Engineer: The target is an HPt domain-containing protein from Desulfomicrobium: MMSQSQTLDVEEALRRFNGNMAMFSKLLKRFVEINSNIEEKTAQIVSSGKSEEIFIFFHSIKGGFGNLSAKNLYEKTIVLESFARSGDLESIKKELPSFYDLYDQLKIAVADLEKSNS

The starting nanobody, numbered sequentially along its chain, is: QVQLQESGGGLVQAGGSLRLSCVASGRTDDIQIRVWFRQAPGKERKFVAAIGEESAHYAESVKGRFTISRDNAKNTVHLQMNSLKPEDTAVYYCHSDRRSTNKDYWGKGTQVTVSS

Co-folded model of the target and the binder:
Amino acid sequence: MMSQSQTLDVEEALRRFNGNMAMFSKLLKRFVEINSNIEEKTAQIVSSGKSEEIFIFFHSIKGGFGNLSAKNLYEKTIVLESFARSGDLESIKKELPSFYDLYDQLKIAVADLEKSNS
Amino acid sequence: QVQLQESGGGLVQAGGSLRLSCVASGRTDDIQIRVWFRQAPGKERKFVAAIGEESAHYAESVKGRFTISRDNAKNTVHLQMNSLKPEDTAVYYCHSDRRSTNKDYWGKGTQVTVSS
Repeated sequence: MMSQSQTLDVEEALRRFNGNMAMFSKLLKRFVEINSNIEEKTAQIVSSGKSEEIFIFFHSIKGGFGNLSAKNLYEKTIVLESFARSGDLESIKKELPSFYDLYDQLKIAVADLEKSNS
Repeated sequence: QVQLQESGGGLVQAGGSLRLSCVASGRTDDIQIRVWFRQAPGKERKFVAAIGEESAHYAESVKGRFTISRDNAKNTVHLQMNSLKPEDTAVYYCHSDRRSTNKDYWGKGTQVTVSS
């Protein structure tokens, strides 16, 4: 079941930010700006074949998704991180298209949230 | 804080089955996903299976033979292992992450030994 709350659970995030929509929106915008080229960054680090560097990359963005309540991306990055921990580069490559699709969905959700708040 | 406790390991003949359990205790409200890893002697810890809120994920080597499932009422995750092979011999570890802090938690492991 695909759910918009799994892309970005705004209600959960707002409970963590004590209802501060402005702070949450600012963090979301910053996250997307920093990761504007996530597909290129991901492709580059995975192509390096260096499992430790790949692990560090996914571990870092996993934390961001978790903090922002982007729950399906958080789950996906745990799986990618786990494959990196195992040195399983082929499984990582197989999962990348769905990871990119989930991130595109997040970008849309962030843009929609910005419209609602402006 | 969360504690993870594995159980259900043992000695089994090739072709046999085992069912592992991982019970989580403590604060579990933002423990979204539970992961099984395994570690064979002299090898690195390898991903086996994971279960989140909406889906399950498997390593290619266990796909079709292992099934991960969740009992939310008991904060327990199970790994049903069928058609076991000697290469499945390992210590099996339960793992989780806390979404809000990015801290990870590991159980102490349960030994699975598959004899030929």

Analyst: All structures and outcomes here are computed rather than measured, with changes in binding reflecting how a structure prediction model rates each variant's interface.

Engineer: What does the first trial, I33G/H57S/N102D, do to the starting binder?

Analyst: It ranks far worse. Originally, I33 in CDR1 rests against the target's E75 and I78, H57 in CDR2 hydrogen-bonds to E75 and touches V79, and N102 in CDR3 hydrogen-bonds to K62. The variant has no reliable placement, so its contacts are unknown and the start remains the running best.

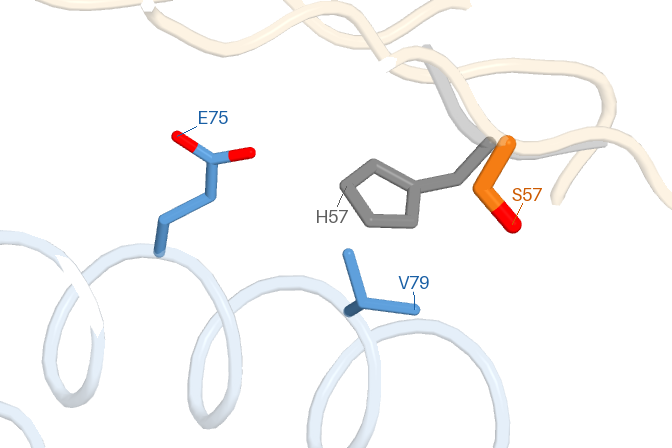
H57S, overlaid on the earlier pose near E75 and V79, with the old side chain gray, the new one orange and target residues blue. Only one of the repeated predictions is pictured each time, with dashes for its possible hydrogen bonds; only those that persist from model to model count as bonds in the text.

Engineer: What about V35I in CDR1 with S100K in CDR3?

Analyst: That pair is computed to be unfavorable. Both original residues only graze the target, whereas I35 leans on its I78, and K100 lies against its E12 and R16, with a backbone hydrogen bond to R16. These added contacts don't explain the decline, though a positive lysine may sit poorly beside an arginine.

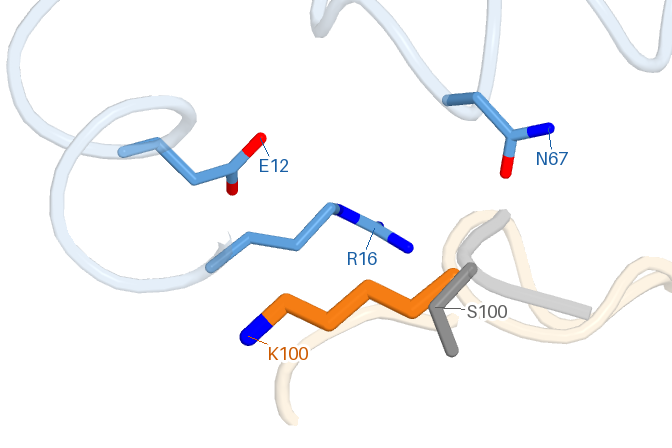
S100K beside the target's E12, R16 and N67.

Engineer: How does I33P/Y58W/R99T fare?

Analyst: It is expected to be a much weaker binder, with no dependable pose. The original R99 in CDR3 forms a salt bridge with the target's E12 and lies along G66, K71 and Y74, a reach threonine lacks. Losing I33 could matter too, while Y58 in CDR2 only brushed the target's F83.

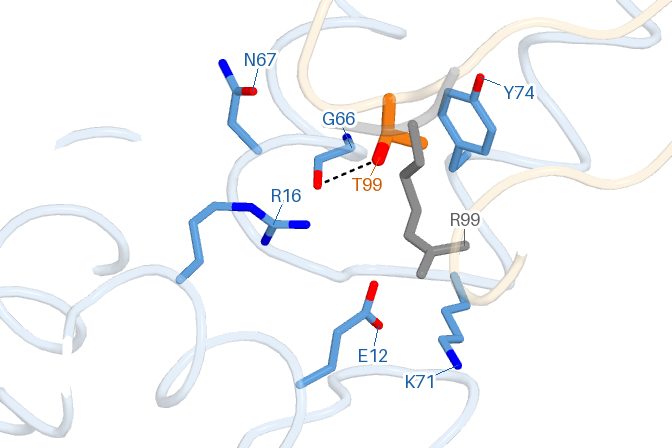
R99T among the target's E12, G66, K71 and Y74.

Engineer: And Q32H/R99D/N102Q?

Analyst: This ranks far worse, and the model cannot place it confidently. It alters Q32 in CDR1, which hydrogen-bonded to the target's K71 backbone, and N102, which bonded to K62. In the old pose, aspartate at 99 would also face the target's E12 with a like charge, a plausible contributor.

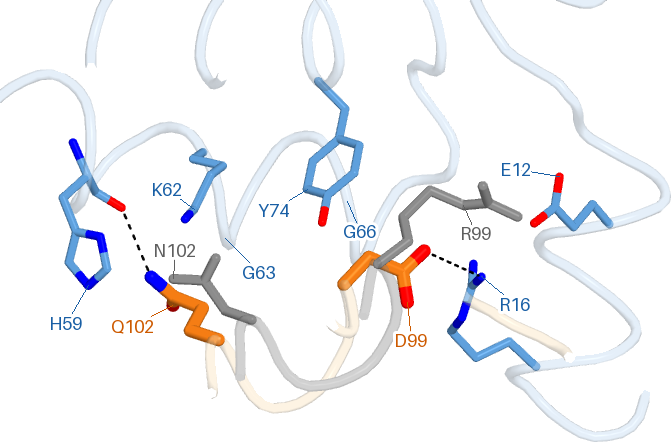
R99D/N102Q near the target's E12, K62, G63 and Y74.

Engineer: What happens with I33N/G52S?

Analyst: The pair is predicted to impair binding severely, leaving no trustworthy pose. Polar asparagine may be a poor substitute for isoleucine against the target's I78. Serine also adds bulk where G52 in CDR2 skimmed the target's E75, so either replacement could be responsible.

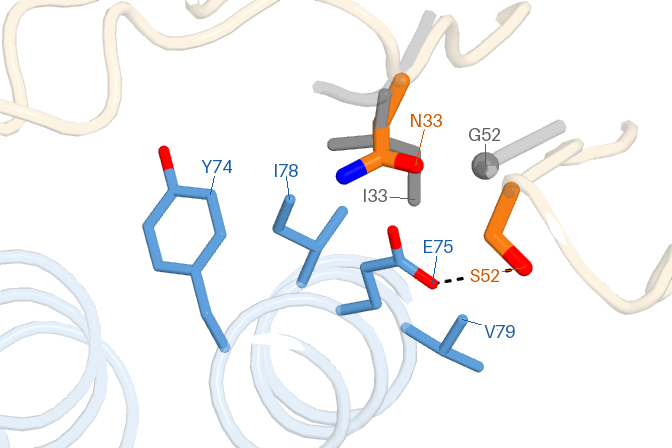
I33N/G52S near the target's Y74, E75, I78 and V79.

Engineer: Suppose the binder carries E53L/H57Q/R99K.

Analyst: It ranks worse. K99 keeps the salt bridge to the target's E12, but L53 in CDR2 trades glutamate's links to Q6 and K71 for contact with E75. Q57 hydrogen-bonds to the target's E95 instead of E75, and the binder's S55 loses its E75 bond too. This rearrangement of CDR2 may be the cost.

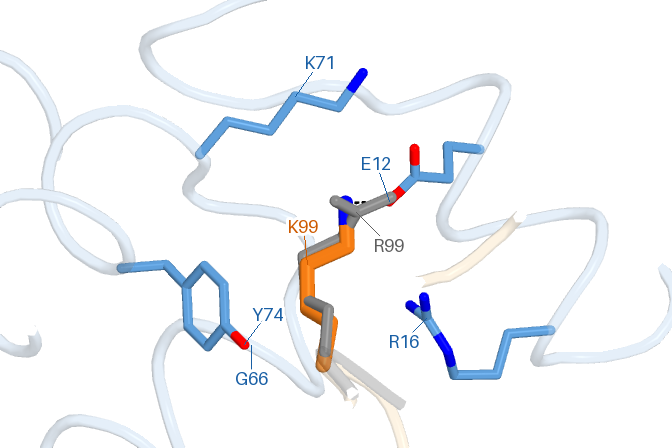
R99K with the target's E12, G66, K71 and Y74.

Engineer: How about I33K/G52R/R99K?

Analyst: That is computed to be highly unfavorable, and its placement is uncertain. Since K99 reached the target's E12 in the previous trial, suspicion falls more on the long, charged side chains at 33 and 52. They may not fit where isoleucine and glycine met the helix bearing the target's E75.

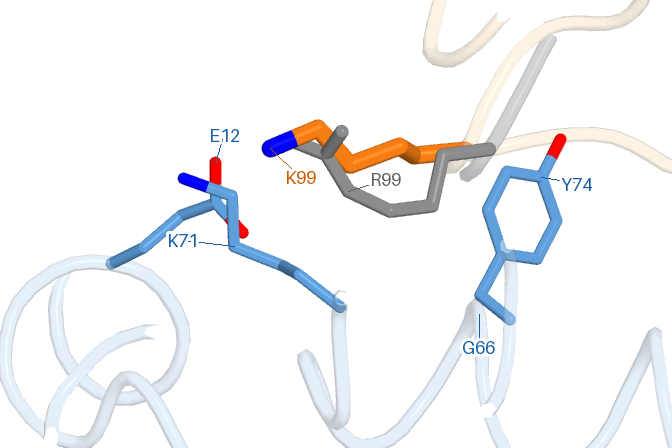
R99K, overlaid on the earlier pose, near the target's E12, K71 and Y74.

Engineer: What does Q32N/N102D do?

Analyst: It ranks far worse. Q32 had engaged the target's K71 backbone and Y74, and N102 its K62 and G63. Neither replacement holds any lasting contact, so both CDR1 and CDR3 lose a foothold.

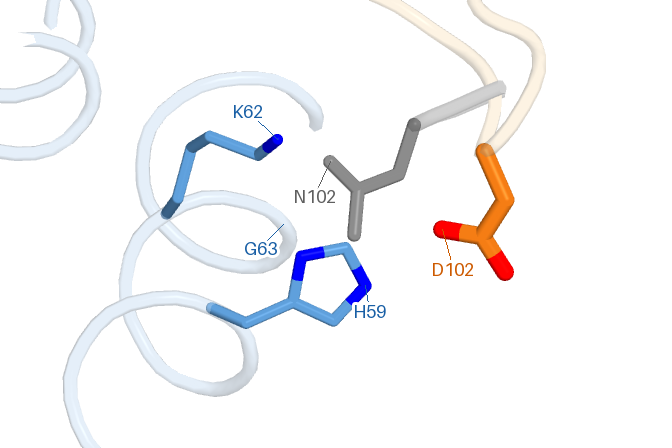
N102D, from Q32N/N102D, near the target's H59, K62 and G63.

Engineer: And N102D alone?

Analyst: It is predicted to impair binding, though less than the pair. Aspartate might seem a natural partner for the target's K62, yet the hydrogen bond disappears and only a faint touch on G63 remains. The site appears to prefer the neutral amide, which can both donate and accept hydrogen bonds.

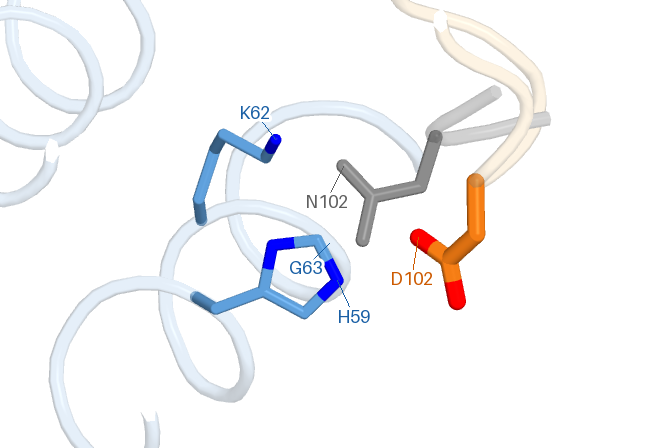
N102D alone near the target's H59, K62 and G63.

Engineer: Where does S55A/S100N land?

Analyst: It ranks worse. Alanine removes the hydroxyl that bonded to the target's E75 and offers almost no packing in exchange. N100, much like serine, only skims the target around R16 and N67, so the loss at 55 seems the likelier cause.

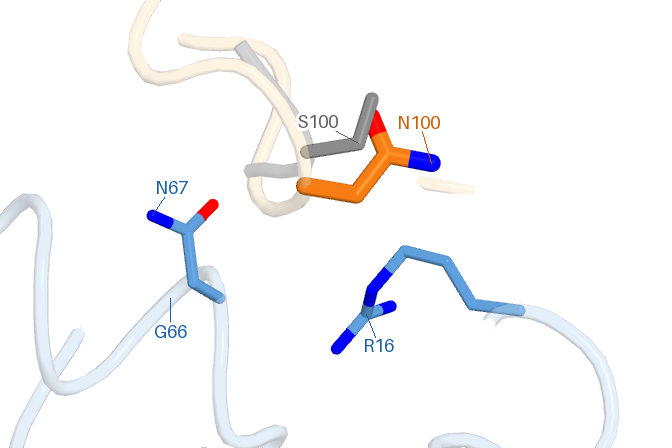
S100N beside the target's R16, G66 and N67.

Engineer: What about H57L by itself?

Analyst: A much weaker binder is expected. Leucine packs against the target's V79, F83 and E95, but the hydrogen bonds from binder positions 57 and 55 to E75 vanish, and the binder's E53 ends up near that same acid. Leaving E75 with fewer partners and a like-charged neighbor may contribute.

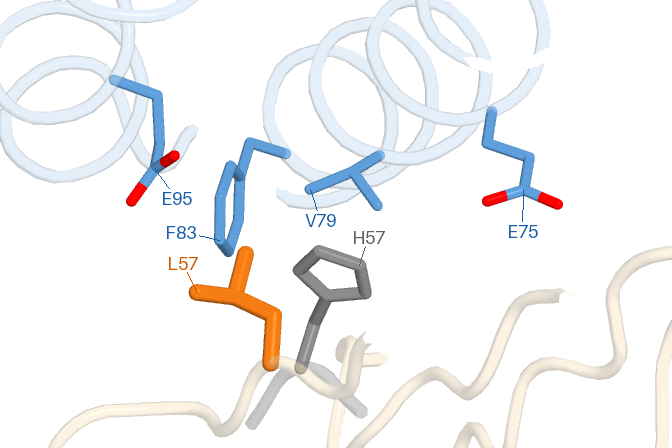
H57L among the target's E75, V79, F83 and E95.

Engineer: How does R99Y do?

Analyst: It ranks far worse, with no convincing pose. Tyrosine is large, but it cannot reproduce arginine's salt bridge to the target's E12. Because this is the only replacement, it suggests that bulk alone is not enough at 99.

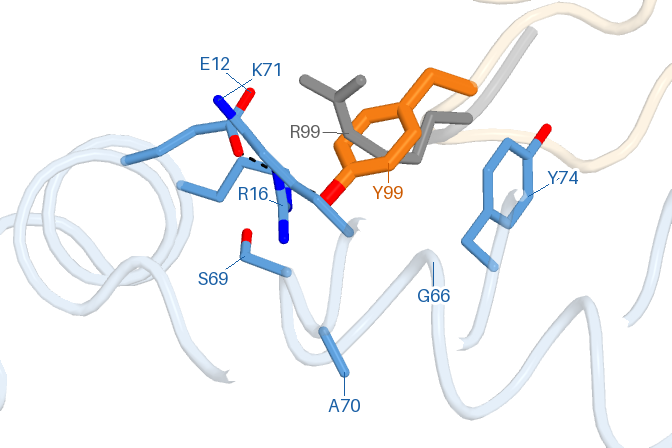
R99Y near the target's E12, G66, K71 and Y74.

Engineer: And S100F?

Analyst: That is predicted to improve binding, and it becomes the running best. Where serine hardly reached the target, phenylalanine lies against its E12 and R16, although the binder's N102 loses contact with G63. The ring probably covers the nonpolar stretches of those side chains without adding a charge, as lysine did.

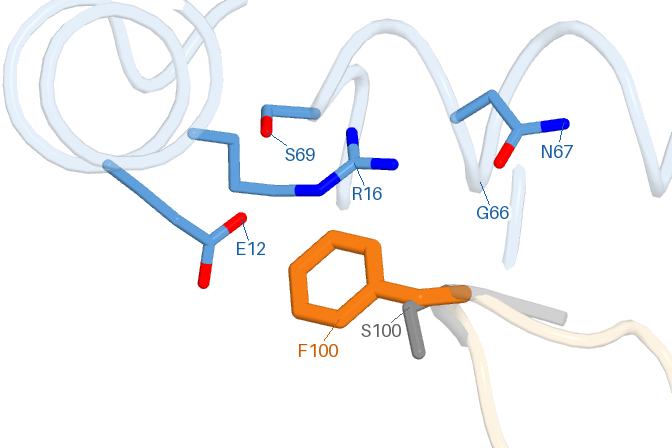
S100F beside the target's E12, R16 and N67.

Engineer: On that design, what does Q32H/R99S/F100Q do?

Analyst: It ranks far worse than the running best. S99 still touches the target's Y74 but loses the E12 salt bridge. H32 leaves K71 and Y74 to hydrogen-bond with E12, and Q100 keeps only R16. The binder's framework residues K46 and F47 also lose their hydrogen bonds to the target's S86, suggesting a wider shift.

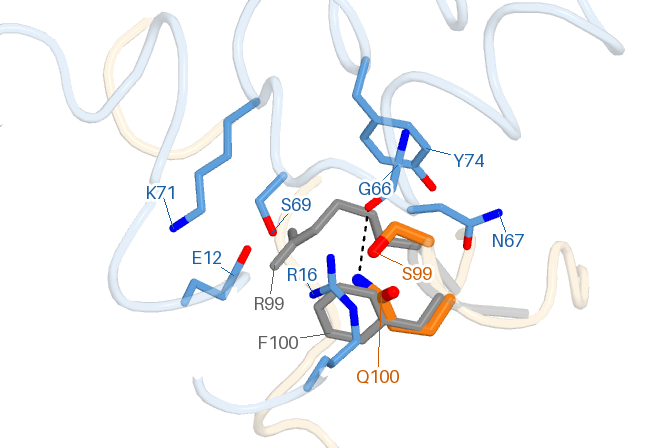
R99S/F100Q near the target's E12, R16, G66 and Y74.

Engineer: What about Q32T/E54I/D104E, again with F100 in place?

Analyst: The combination is computed to be favorable and takes over as the running best. In CDR2, E54 touched only the target's Q6, while I54 adds packing on N72 and E75 and a backbone hydrogen bond to E75. In CDR3, D104 scarcely reached the target's R85, while the longer E104 forms a salt bridge with it and rests on H59. T32 gives up the bond to K71, so the gains plausibly come from 54 and 104, though no variant separates them.

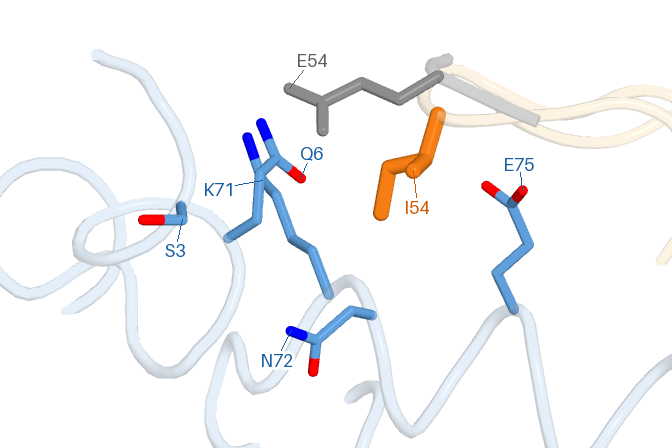
E54I among the target's Q6, K71, N72 and E75.

Engineer: What does adding E53R do?

Analyst: It is predicted to impair binding sharply. Glutamate made only a backbone hydrogen bond to the target's E75, and arginine adds a salt bridge there plus hydrogen bonds to Q6 and N72. However, the binder's I54 loses its hold on N72 and E75. Arginine may be displacing a more valuable neighbor, so it is not kept.

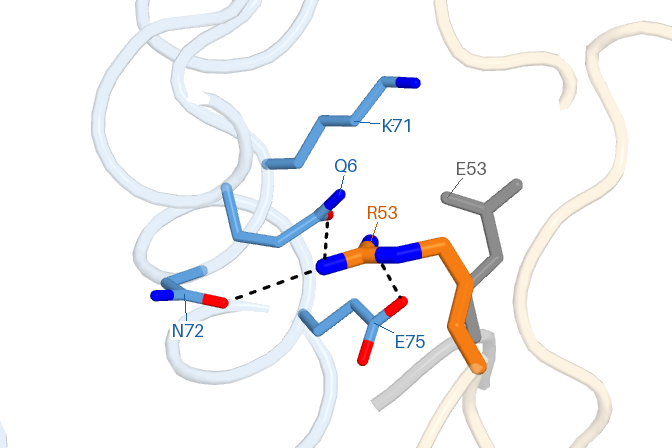
E53R among the target's Q6, K71, N72 and E75.

Engineer: And R99A on the running best?

Analyst: It ranks far worse. Alanine retains contact with the target's Y74 but loses E12, G66 and K71. The binder's F100 also parts from E12, and N102 from G63 and the H59 backbone. This suggests that arginine helps position the rest of CDR3.

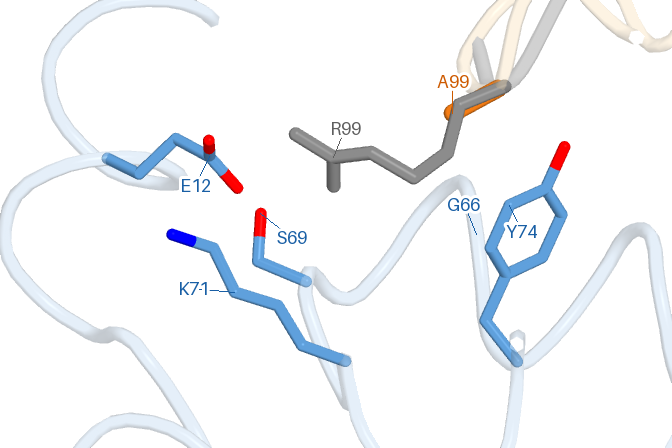
R99A near the target's E12, G66, K71 and Y74.

Engineer: How does S55L/D97N compare with the running best?

Analyst: It is expected to be a stronger binder, and both replacements are kept. L55 gives up serine's side-chain bond to the target's E75 but keeps the backbone bond and, unlike alanine, packs on E75 and V79. In CDR3, N97 exchanges a salt bridge with the target's K62 for a hydrogen bond, touches I78 and removes a negative charge near E81. Added packing and reduced repulsion could both help.

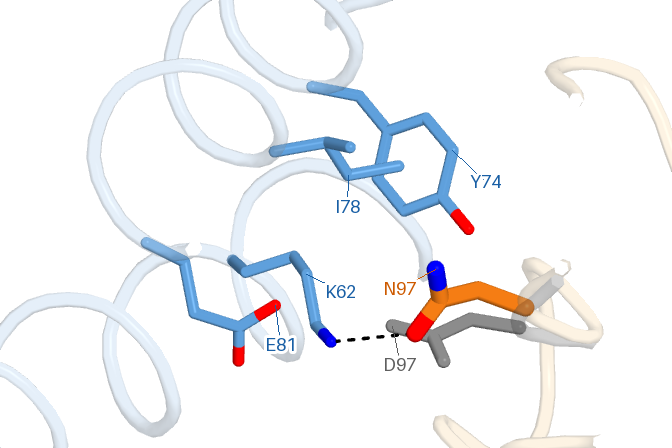
D97N among the target's K62, Y74, I78 and E81.

Engineer: Which design is best overall?

Analyst: The one carrying Q32T/E54I/S55L/D97N/S100F/D104E, which ranks far better than the start and has a confidently predicted interface: QVQLQESGGGLVQAGGSLRLSCVASGRTDDITIRVWFRQAPGKERKFVAAIGEILAHYAESVKGRFTISRDNAKNTVHLQMNSLKPEDTAVYYCHSNRRFTNKEYWGKGTQVTVSS

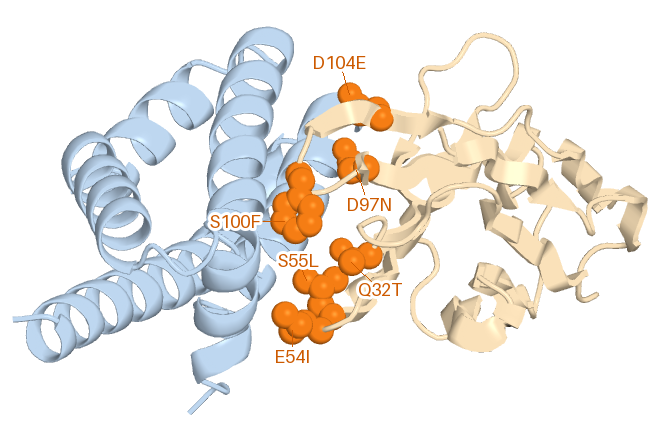
The final complex, with the target pale blue, the binder pale orange and side chains changed from the start as orange spheres.

Engineer: So what does this target want from a binder?

Analyst: In CDR3, the predictions favor arginine at 99 reaching the target's E12, phenylalanine at 100 against E12 and R16, and asparagine at 102 by K62. Asparagine at 97 near K62 and E81, and glutamate at 104 reaching R85, also fit, though each arrived with other replacements.

Along the target's helix from K71 to S86, the favored design uses nonpolar side chains at binder positions 33, 54 and 55, histidine at 57, and backbone hydrogen bonds from CDR2 to E75. Framework residues F37, K46, F47 and W106 cover the target's S82, F83, R85 and S86.

The predictions argue against alanine or tyrosine at 99, aspartate at 102, leucine at 57 and arginine at 53. They also suggest caution with I33, although it never changed alone. An extra salt bridge or more packing can still rank worse when neighboring residues lose their contacts.